The target is a DUF2188 domain-containing protein from Rhodanobacteraceae, represented by the sequence: MVIYSLRQSPDGDWSIRRDSATLFSQLRLGPAIQLAREAARDEHTRSGRSTCVEMPGPSSTIRLAQYARPGMPIESAVA

The starting binder is an antibody Fv with the sequences: VH: QVQLVQSGAEVKKPGASVKVSCKAFGYNFLGSLVHWVRQAPGQGLEWVGWILPLIDQTNYAQKFQGRVTMTRDTSISTAYMELSRLRSDDTAVYYCARSGIMPPAFRIWGQGTMVTVSS VL: DIQMTQSPSSVSASVGDRVTIACRASESVDDDVNWYQQRPGKAPQLLIYAATKLQSGVPSRFSGSGSGTDFTLTINSLQPEDFATYYCQQSDFETSTFGGGTKLEIK

Predicted structure:
């Protein structure tokens, strides 16, 4: 599974990582979530690989979206 | 239908600037990359850079750093490429192309805009 | 900087022939390679993405192979409409590099 993770910088802006690579930085949270979901969906659609979007929560990782199997996309947020 | 429609041909003098437009139809303009690719007469394809309209973020090929600016107007789903300090070797057809974010493959291309730089 | 070295620069072939075009990346690019066809005076069209995957609407006589640094486009049973210029492309999120092109001419 390929993981798109949102991270907040010390300055309060957000970045999107794909595994260990930073794709976007200096984002507001709303756009960061939207882009991470678009990227994860694009990769799933093209490769068939399962992808998800995660961010840190107070005590655990929160899953904002998940994409599985072409033609039957599953989008979910785990609060 | 999904398509990209570019502005018309331009003739410029050395030292001037040119701004080419690329209007998107029938897809999610904000969440897709718009690439610019040029092709000099009789030559191959050369990537210029991309813009991501949602966040107004750009990435330029090193060769064009300092001379190219890519912008967009999200209200009319239009991307722009401006190339400054033109020289005769900038004479080319300039294409815009759309890709998804991961991995980028250029699935939809504009018709091309001929830019001629001559004294 | 990734360089894509494409060969041959031109090839003459007859209808019905099998044609193979090669592309070599200067460093490993996994499967981040695409292939395009360009007819004279037209925009390029995507044929193959992710090294081996056929774009929708592209005839099955086109195929791609390879991973890492060495990639191949094969056209089986060449048709008259296949006379065009072909480009490989390495493309990841950050940058994109095209090969020099291969002009396919009718013999």
């Amino acid at each position: 599974m390929v993981i798109y993770s949102l991270r907040q910088s010390p300055d309060g802006d957000w970045s999107i990582r794909r595994d260990s690579a930073t794709l976007f930085s200096q984002l507001r949270l709303g756009p960061a979530i939207q882009l991470a979901r678009e990227a994860a969906r694009d990769e799933h659609t093209r490769s068939g690989r399962s992808t998800c979007v995660e961010m840190p929560g107070p005590s655990s990782t929160i899953r904002l979206a998940q994409y599985a199997r072409p033609g039957m996309p599953i989008e979910s947020a785990v609060a | 239908q999904v398509q990209l429609v570019q502005s018309g041909a331009e003739v410029k003098k050395p030292g001037a600037s040119v701004k080419v437009s690329c209007k998107a139809f029938g897809y999610n303009f904000l969440g897709s990359l718009v690439h610019w690719v040029r092709q000099a007469p009789g030559q191959g394809l050369e990537w210029v850079g991309w813009i991501l309209p949602l966040i107004d973020q750009t990435n330029y090929a090193q060769k064009f750093q300092g001379r190219v600016t890519m912008t967009r107007d999200t209200s009319i789903s239009t991307a722009y490429m401006e190339l400054s300090r033109l020289r005769s070797d900038d004479t080319a057809v300039y294409y815009c192309a759309r890709s998804g974010i991961m991995p980028p493959a250029f699935r939809i291309w504009g018709q091309g805009t001929m830019v001629t730089v001559s004294s | 900087d990734i360089q894509m070295t494409q060969s041959p620069s031109s090839v003459s072939a007859s209808v019905g022939d099998r044609v193979t075009i090669a592309c070599r990346a200067s460093e490993s690019v996994d499967d981040d390679v695409n292939w395009y066809q360009q007819r004279p005076g037209k925009a390029p069209q995507l044929l193959i993405y992710a090294a081996t995957k056929l774009q929708s609407g592209v005839p099955s006589r086109f195929s791609g192979s390879g991973s890492g640094t060495d990639f191949t486009l094969t056209i089986n049973s060449l048709q008259p409409e296949d006379f065009a210029t072909y480009y490989c492309q390495q493309s990841d999120f950050e940058t994109s590099t095209f090969g020099g092109g291969t002009k396919l001419e009718i013999k």

The site combines a helical surface of the target, including L35, E38, A39, D42 and R46, with the strand residues Y4, L23 and F24 and the loop residue L27. Target residues carry no prefix, while H: and L: mark the binder's heavy and light chains, each numbered sequentially and not by an antibody scheme. Every structure and binding outcome here comes from computation rather than experiment. Each mutant is made from, and compared with, the best design so far, called the incumbent.

The first mutant carries L:K53R in CDR-L2, where the lysine only grazes R46 and S47. When this edit is applied, predicted binding should persist essentially unchanged. The arginine lies against both residues and hydrogen-bonds to their backbones, but H:R107 loses contact with R46 and L:F93 with L23. These changes may cancel, and the lysine stays.

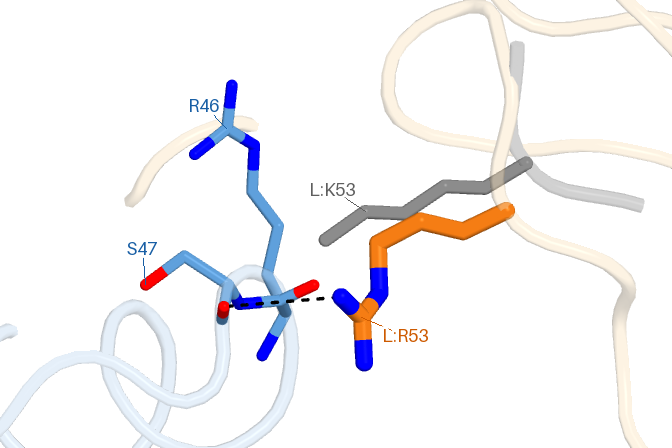
L:K53R is shown beside R46 and S47, with the old side chain in gray, the new one in orange and target residues in blue. Dashes in these pictures mark polar contacts in a single prediction; only those that persist from model to model count as bonds in the text.

In CDR-H1, H:N28D replaces an asparagine that hydrogen-bonds to E38. There is reason to expect that this edit makes binding weaker, and it is dropped. The mutant cannot be placed reliably on the target. A plausible cause is that aspartate sets a negative charge beside E38, where a neutral amide had been.

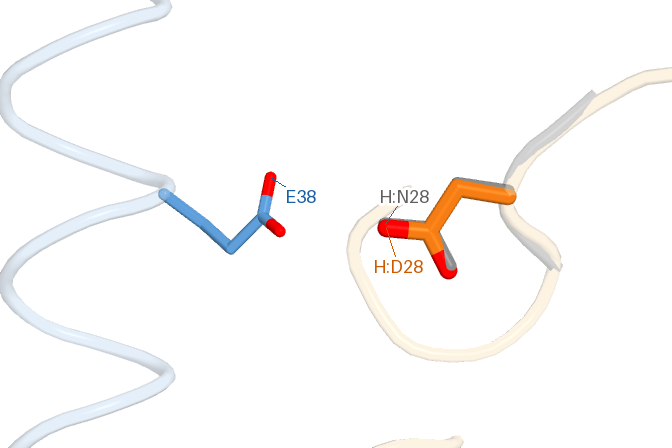
H:N28D is shown near E38, with the mutant laid onto the earlier design's pose.

The edit H:I55D alters a CDR-H2 isoleucine that rests against F24, L27 and L35. Against the target, this mutant is predicted to perform worse than the incumbent. Its binding geometry is uncertain, but burying a carboxylate among hydrophobic side chains would probably strip away its water with little in return. Isoleucine is retained.

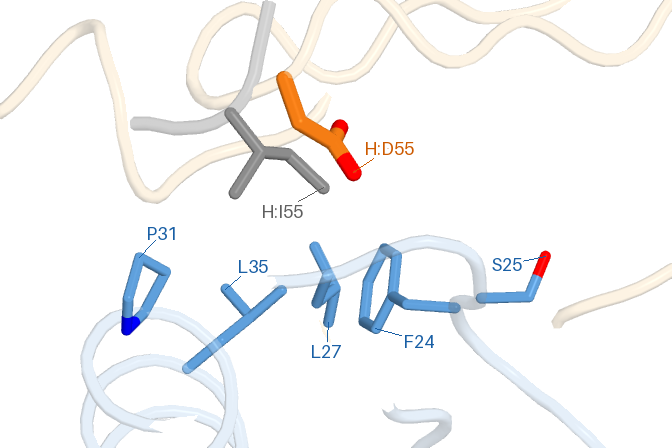
H:I55D is shown with F24, S25, L27, P31 and L35.

In CDR-L3, L:F93L replaces a phenylalanine in contact with L23 and F24. For this binder, the edit is predicted to help binding, and the mutant becomes the incumbent. Leucine meets the same residues, so the contacts alone do not explain the gain. A smaller, more flexible hydrophobic group may fit the strand more comfortably than a ring.

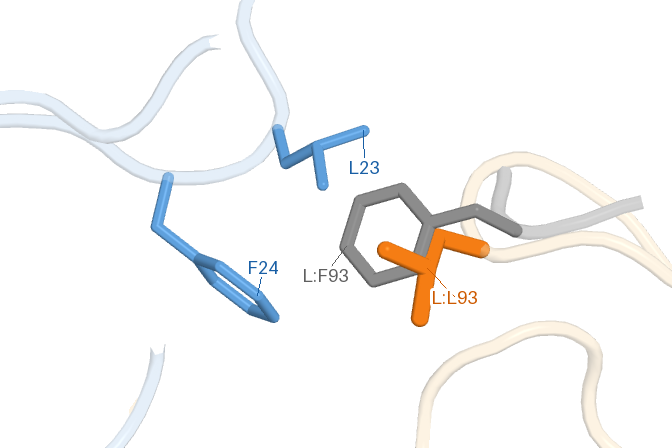
L:F93L is shown against the strand residues L23 and F24.

The edit H:P103R falls in CDR-H3, at a proline that lightly brushes R46. When it is applied, modelled binding should remain about the same. Arginine contacts T45 and forms a salt bridge with D42, while the neighbors rearrange: H:I101 trades A39 for L35, H:M102 gains D42 but loses Y4 and its backbone hydrogen bond with E43, and L:D31 gains a hydrogen bond to R46. The losses probably offset the gains, and the edit is set aside.

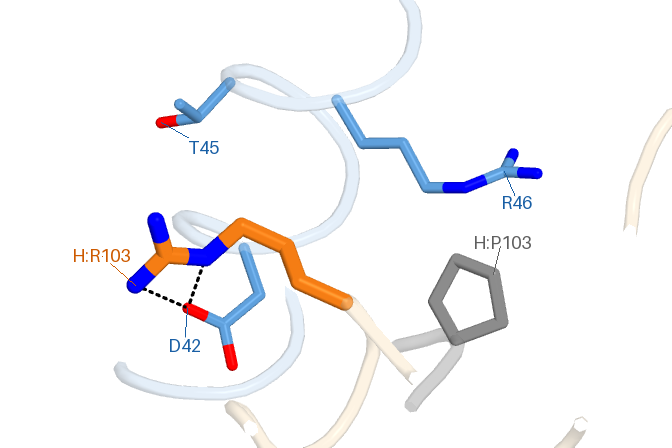
H:P103R is shown alongside D42, T45 and R46.

In the same loop, H:I101L changes an isoleucine whose side chain meets F24 and A39 and whose backbone hydrogen-bonds to D42. There is reason to expect that binding becomes neither stronger nor weaker. Leucine keeps A39 and the bond to D42 but exchanges F24 for E38, and H:M102 loses its backbone bond with E43. An equally large aliphatic group seems to serve about as well, and the incumbent stands.

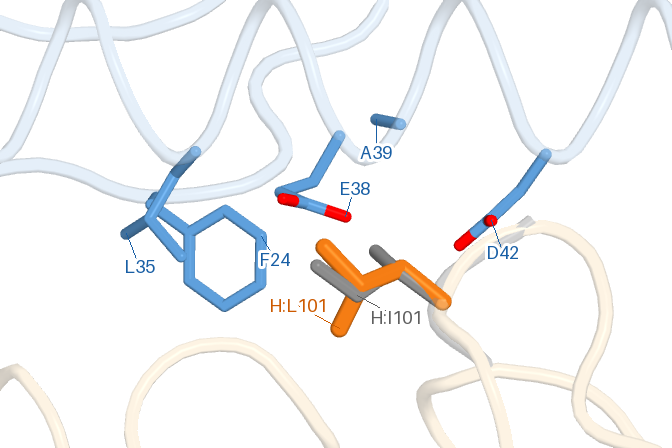
H:I101L is shown among F24, L35, E38, A39 and D42.

The edit H:G31T adds a side chain to a CDR-H1 glycine that has only marginal contact with E38. This mutant is predicted to outperform the incumbent, and replaces it. Threonine settles against E38 and H:M102 reaches L23, although H:N28 loses its hydrogen bond to E38. The threonine probably fills space left empty by glycine. That the bond can be spared also suggests that H:N28D suffers mainly from its charge.

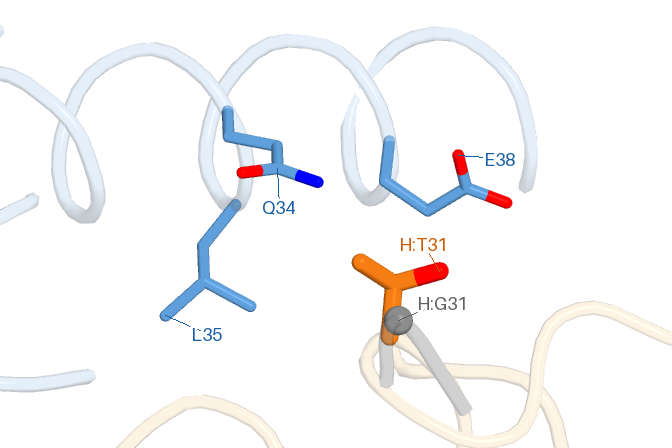
H:G31T is shown beside the helical residues Q34, L35 and E38.

With H:P103D, aspartate replaces the CDR-H3 proline, which now rests against R46. For this binder, the edit is expected to help binding, and it is carried forward. Aspartate contacts D42 and R46, the H:M102 backbone gains a hydrogen bond to D42, and H:I101 reaches L35. H:Q57 also exchanges a hydrogen bond to the S25 backbone for contact with F24. Since arginine here brings no gain, removing proline seems insufficient. A short acidic group may suit the vicinity of R46, although no salt bridge is modelled.

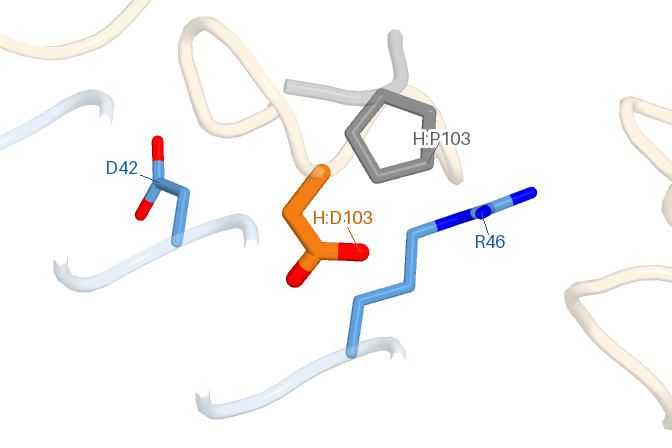
H:P103D is shown with D42 and R46.

The edit H:I101A shortens the CDR-H3 isoleucine, which now touches F24, L35, E38 and A39 and bonds to D42 through its backbone. When it is applied, predicted binding should weaken. Alanine reaches only F24, and the backbone bonds from both H:101 and H:M102 to D42 disappear. The larger side chain, which is retained, probably both fills the space between strand and helix and positions the loop for hydrogen bonding.

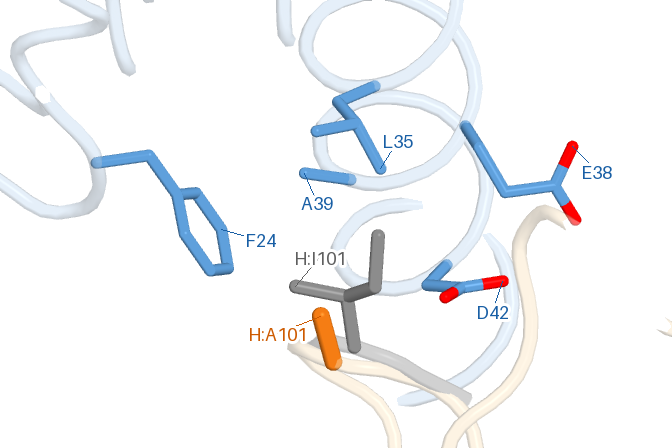
H:I101A is shown with F24, L35, E38, A39 and D42.

Further along CDR-H3, H:P104N replaces a proline that scarcely reaches R46. There is reason to expect little change in binding either way. Asparagine hydrogen-bonds to R46, and L:A50 also comes against that arginine. The new bond may do little more than replace bonds to water, and the edit is not kept.

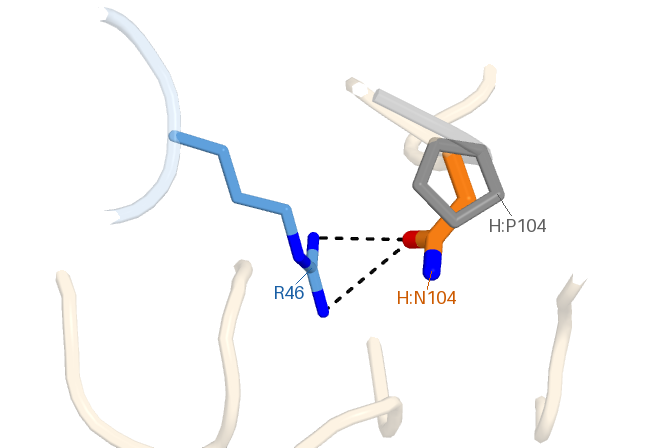
H:P104N is shown next to R46.

The next mutant combines H:L52Y in CDR-H2 with L:D31A in CDR-L1. The leucine lies against F24 and L35, while the aspartate holds R46 through a salt bridge and a backbone hydrogen bond. Against the target, this mutant is predicted to perform far worse than the incumbent, and it is discarded. No dependable model of its complex emerges. Tyrosine may crowd the hydrophobic patch, and alanine cannot form the salt bridge, but the effects cannot be separated.

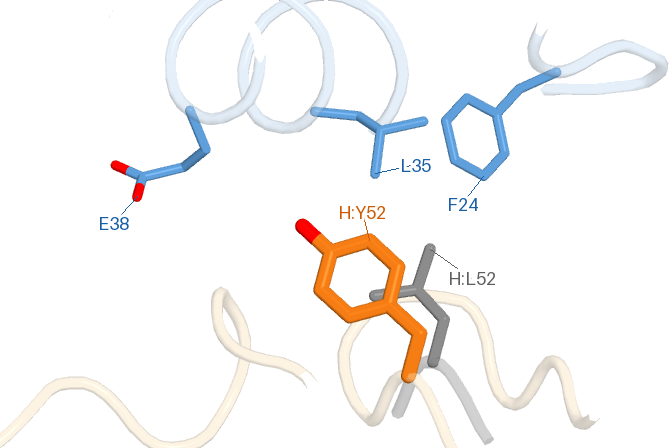
H:L52Y is shown with F24, L35 and E38.

Another pair joins H:L54W with H:I101V. The CDR-H2 leucine covers P31, Q34 and L35, and the CDR-H3 isoleucine meets F24, L35, E38 and A39. For this binder, the pair is predicted to hinder binding severely, so neither edit is kept. Tryptophan holds P31 and L35 but loses Q34, while valine retains only F24 and the backbone bond to D42. Poorer packing along the helix is a likely cause, though either edit could be chiefly responsible.

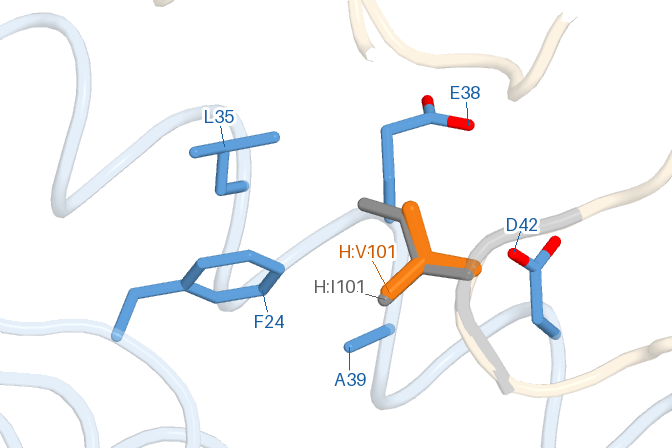
H:I101V is shown among F24, L35, E38, A39 and D42.

The edits H:F106L in CDR-H3 and L:E94Y in CDR-L3 change residues that have no consistent contact with the target. When both are applied, predicted binding should strengthen, and the mutant becomes the incumbent. The leucine still makes no lasting contact, the tyrosine merely skims T22 and L23, and H:I101 loses E38. These contacts do not account for the gain. Altered loop support or the removal of a charge might contribute, but neither edit can be credited alone.

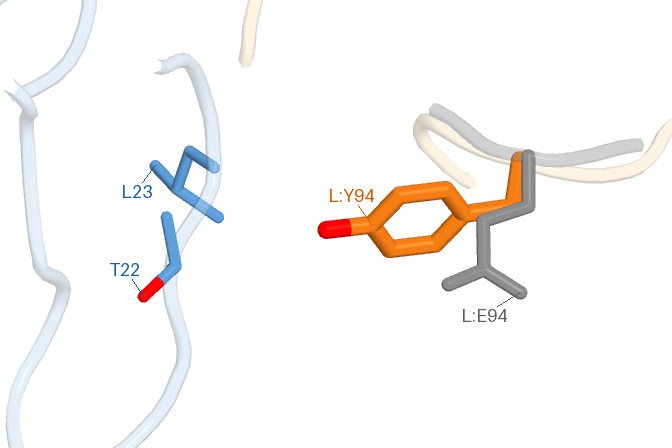
L:E94Y is shown near T22 and L23.

In CDR-H2, H:I55V trims the isoleucine that contacts F24, L27 and L35. There is reason to expect that this makes binding neither stronger nor weaker. Valine keeps L27 and L35 but releases F24. H:Q57 also leaves F24, bonding to the S25 backbone, while H:W50 picks up the contact. The position appears to tolerate a smaller hydrophobic group better than a negative charge, and the incumbent is unchanged.

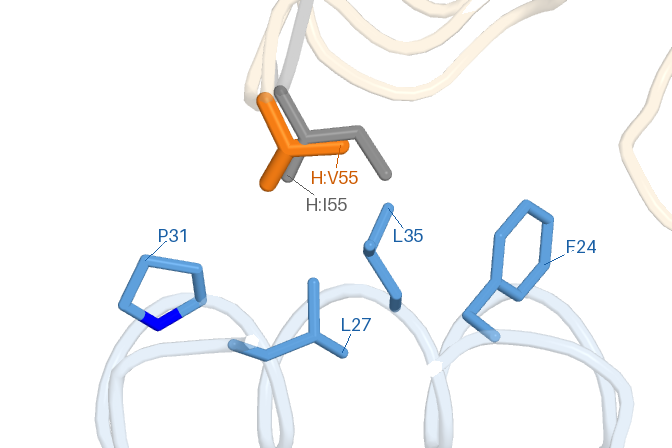
H:I55V is shown with F24, L27, P31 and L35.

The edit L:L93Y replaces the CDR-L3 leucine that sits against L23 and F24. This mutant is predicted to perform worse than the incumbent, so leucine stays. Tyrosine touches F24 but not L23, and H:I101 loses L35. Because leucine also ranks above phenylalanine, this part of the strand seems to accommodate an aliphatic side chain better than an aromatic one.

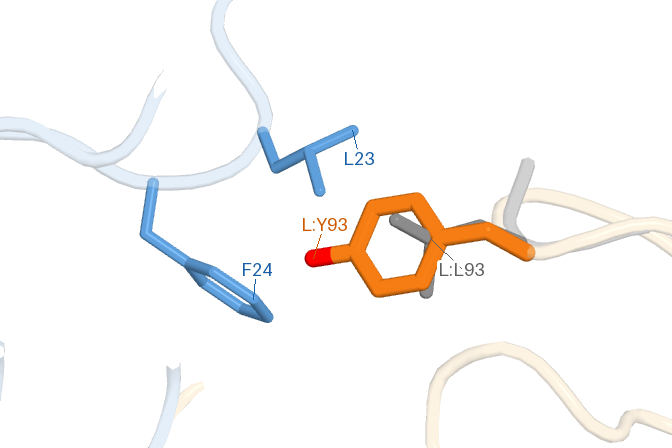
L:L93Y is shown beside L23 and F24.

The next mutant pairs H:D103Y in CDR-H3 with the framework edit L:Y49W. Both original residues contact R46, and the aspartate also meets D42. For this binder, the combination is expected to hinder binding, and it is dropped. Tryptophan remains against R46, whereas the new tyrosine finds no stable contact with the target. This points toward the loss of aspartate as the cause, without excluding a cost from the tryptophan.

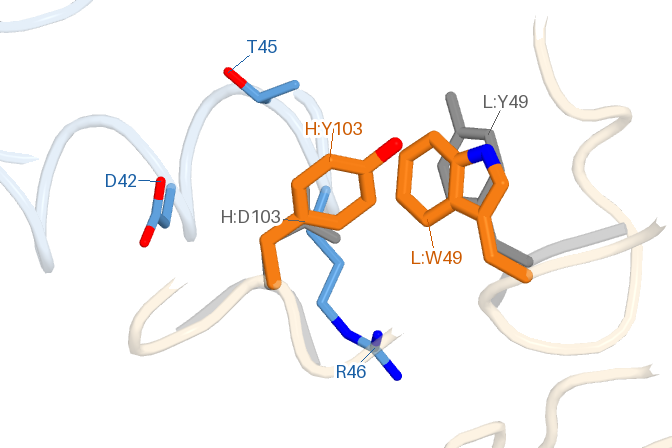
H:D103Y and L:Y49W are shown with D42, T45 and R46.

Within CDR-H3, H:I101E is combined with H:D103W. The isoleucine contacts F24, L35 and A39 and bonds to D42 through its backbone, and the aspartate lies against D42 and R46. When these edits are applied, predicted binding should weaken greatly, and the incumbent stands. The mutant's placement is too uncertain to assign contacts. Glutamate would bring charge into a hydrophobic space bordered by acidic residues, and tryptophan may be too bulky, but their separate costs are unknown.

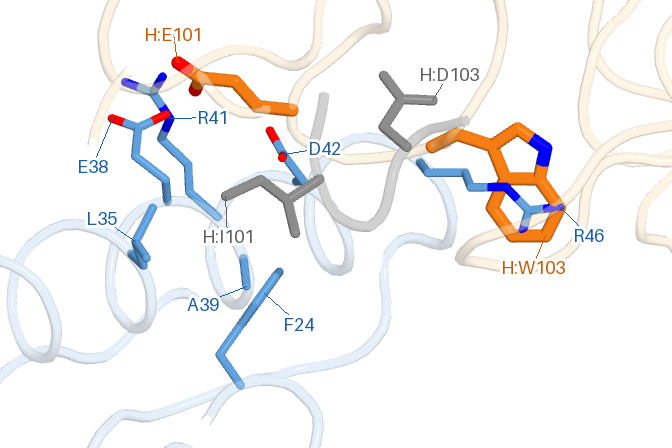
H:I101E and H:D103W are laid onto the earlier design's pose, with F24, L35, E38, A39, R41, D42 and R46.

The best design overall carries H:G31T, H:P103D, H:F106L, L:F93L and L:E94Y. Its interface is modelled with confidence, and its predicted binding is far better than that of the starting Fv. Its sequences are: VH: QVQLVQSGAEVKKPGASVKVSCKAFGYNFLTSLVHWVRQAPGQGLEWVGWILPLIDQTNYAQKFQGRVTMTRDTSISTAYMELSRLRSDDTAVYYCARSGIMDPALRIWGQGTMVTVSS VL: DIQMTQSPSSVSASVGDRVTIACRASESVDDDVNWYQQRPGKAPQLLIYAATKLQSGVPSRFSGSGSGTDFTLTINSLQPEDFATYYCQQSDLYTSTFGGGTKLEIK

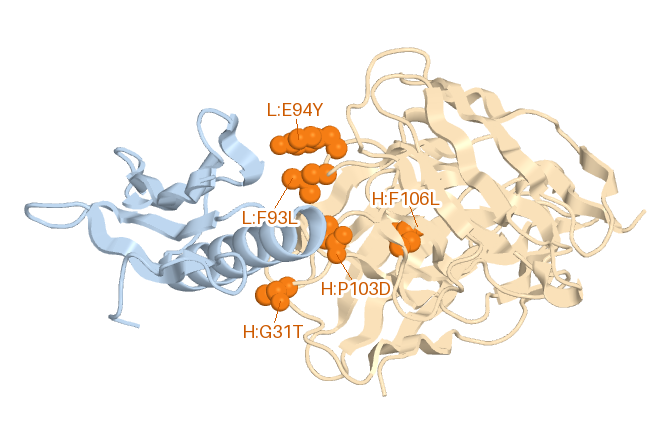
The whole final complex is shown with the target in pale blue, the binder in pale orange and the side chains that differ from the start as orange spheres.

The predictions favor a binder that covers the hydrophobic surface around F24 and L35 with medium-sized aliphatic side chains. H:L52, H:L54, H:I55 and H:I101 form this core, and L:L93 extends it to L23. Leucine at H:101 and valine at H:55 are tolerated. At the edge, threonine is preferred to glycine at H:31, against E38.

Around D42 and R46, the predictions favor polar partners. The backbones of H:I101 and H:M102 hydrogen-bond to D42, and aspartate is the preferred residue among those tried at H:103. R46 forms salt bridges with L:D31 and L:D32 and rests against L:Y49 and L:A50, while L:K53 bonds to its backbone. H:L106 and L:Y94 are favored as a pair, despite little direct contact.

The predictions argue against negative charge at H:28 or H:55, alanine at H:101 and aromatic rings at L:93. On the less certain evidence of paired edits, they also discourage large aromatics at H:52, H:54 and H:103, valine or glutamate at H:101, and removal of the L:D31 carboxylate. An added hydrogen bond or salt bridge does not by itself ensure stronger predicted binding, particularly when existing contacts are lost in exchange.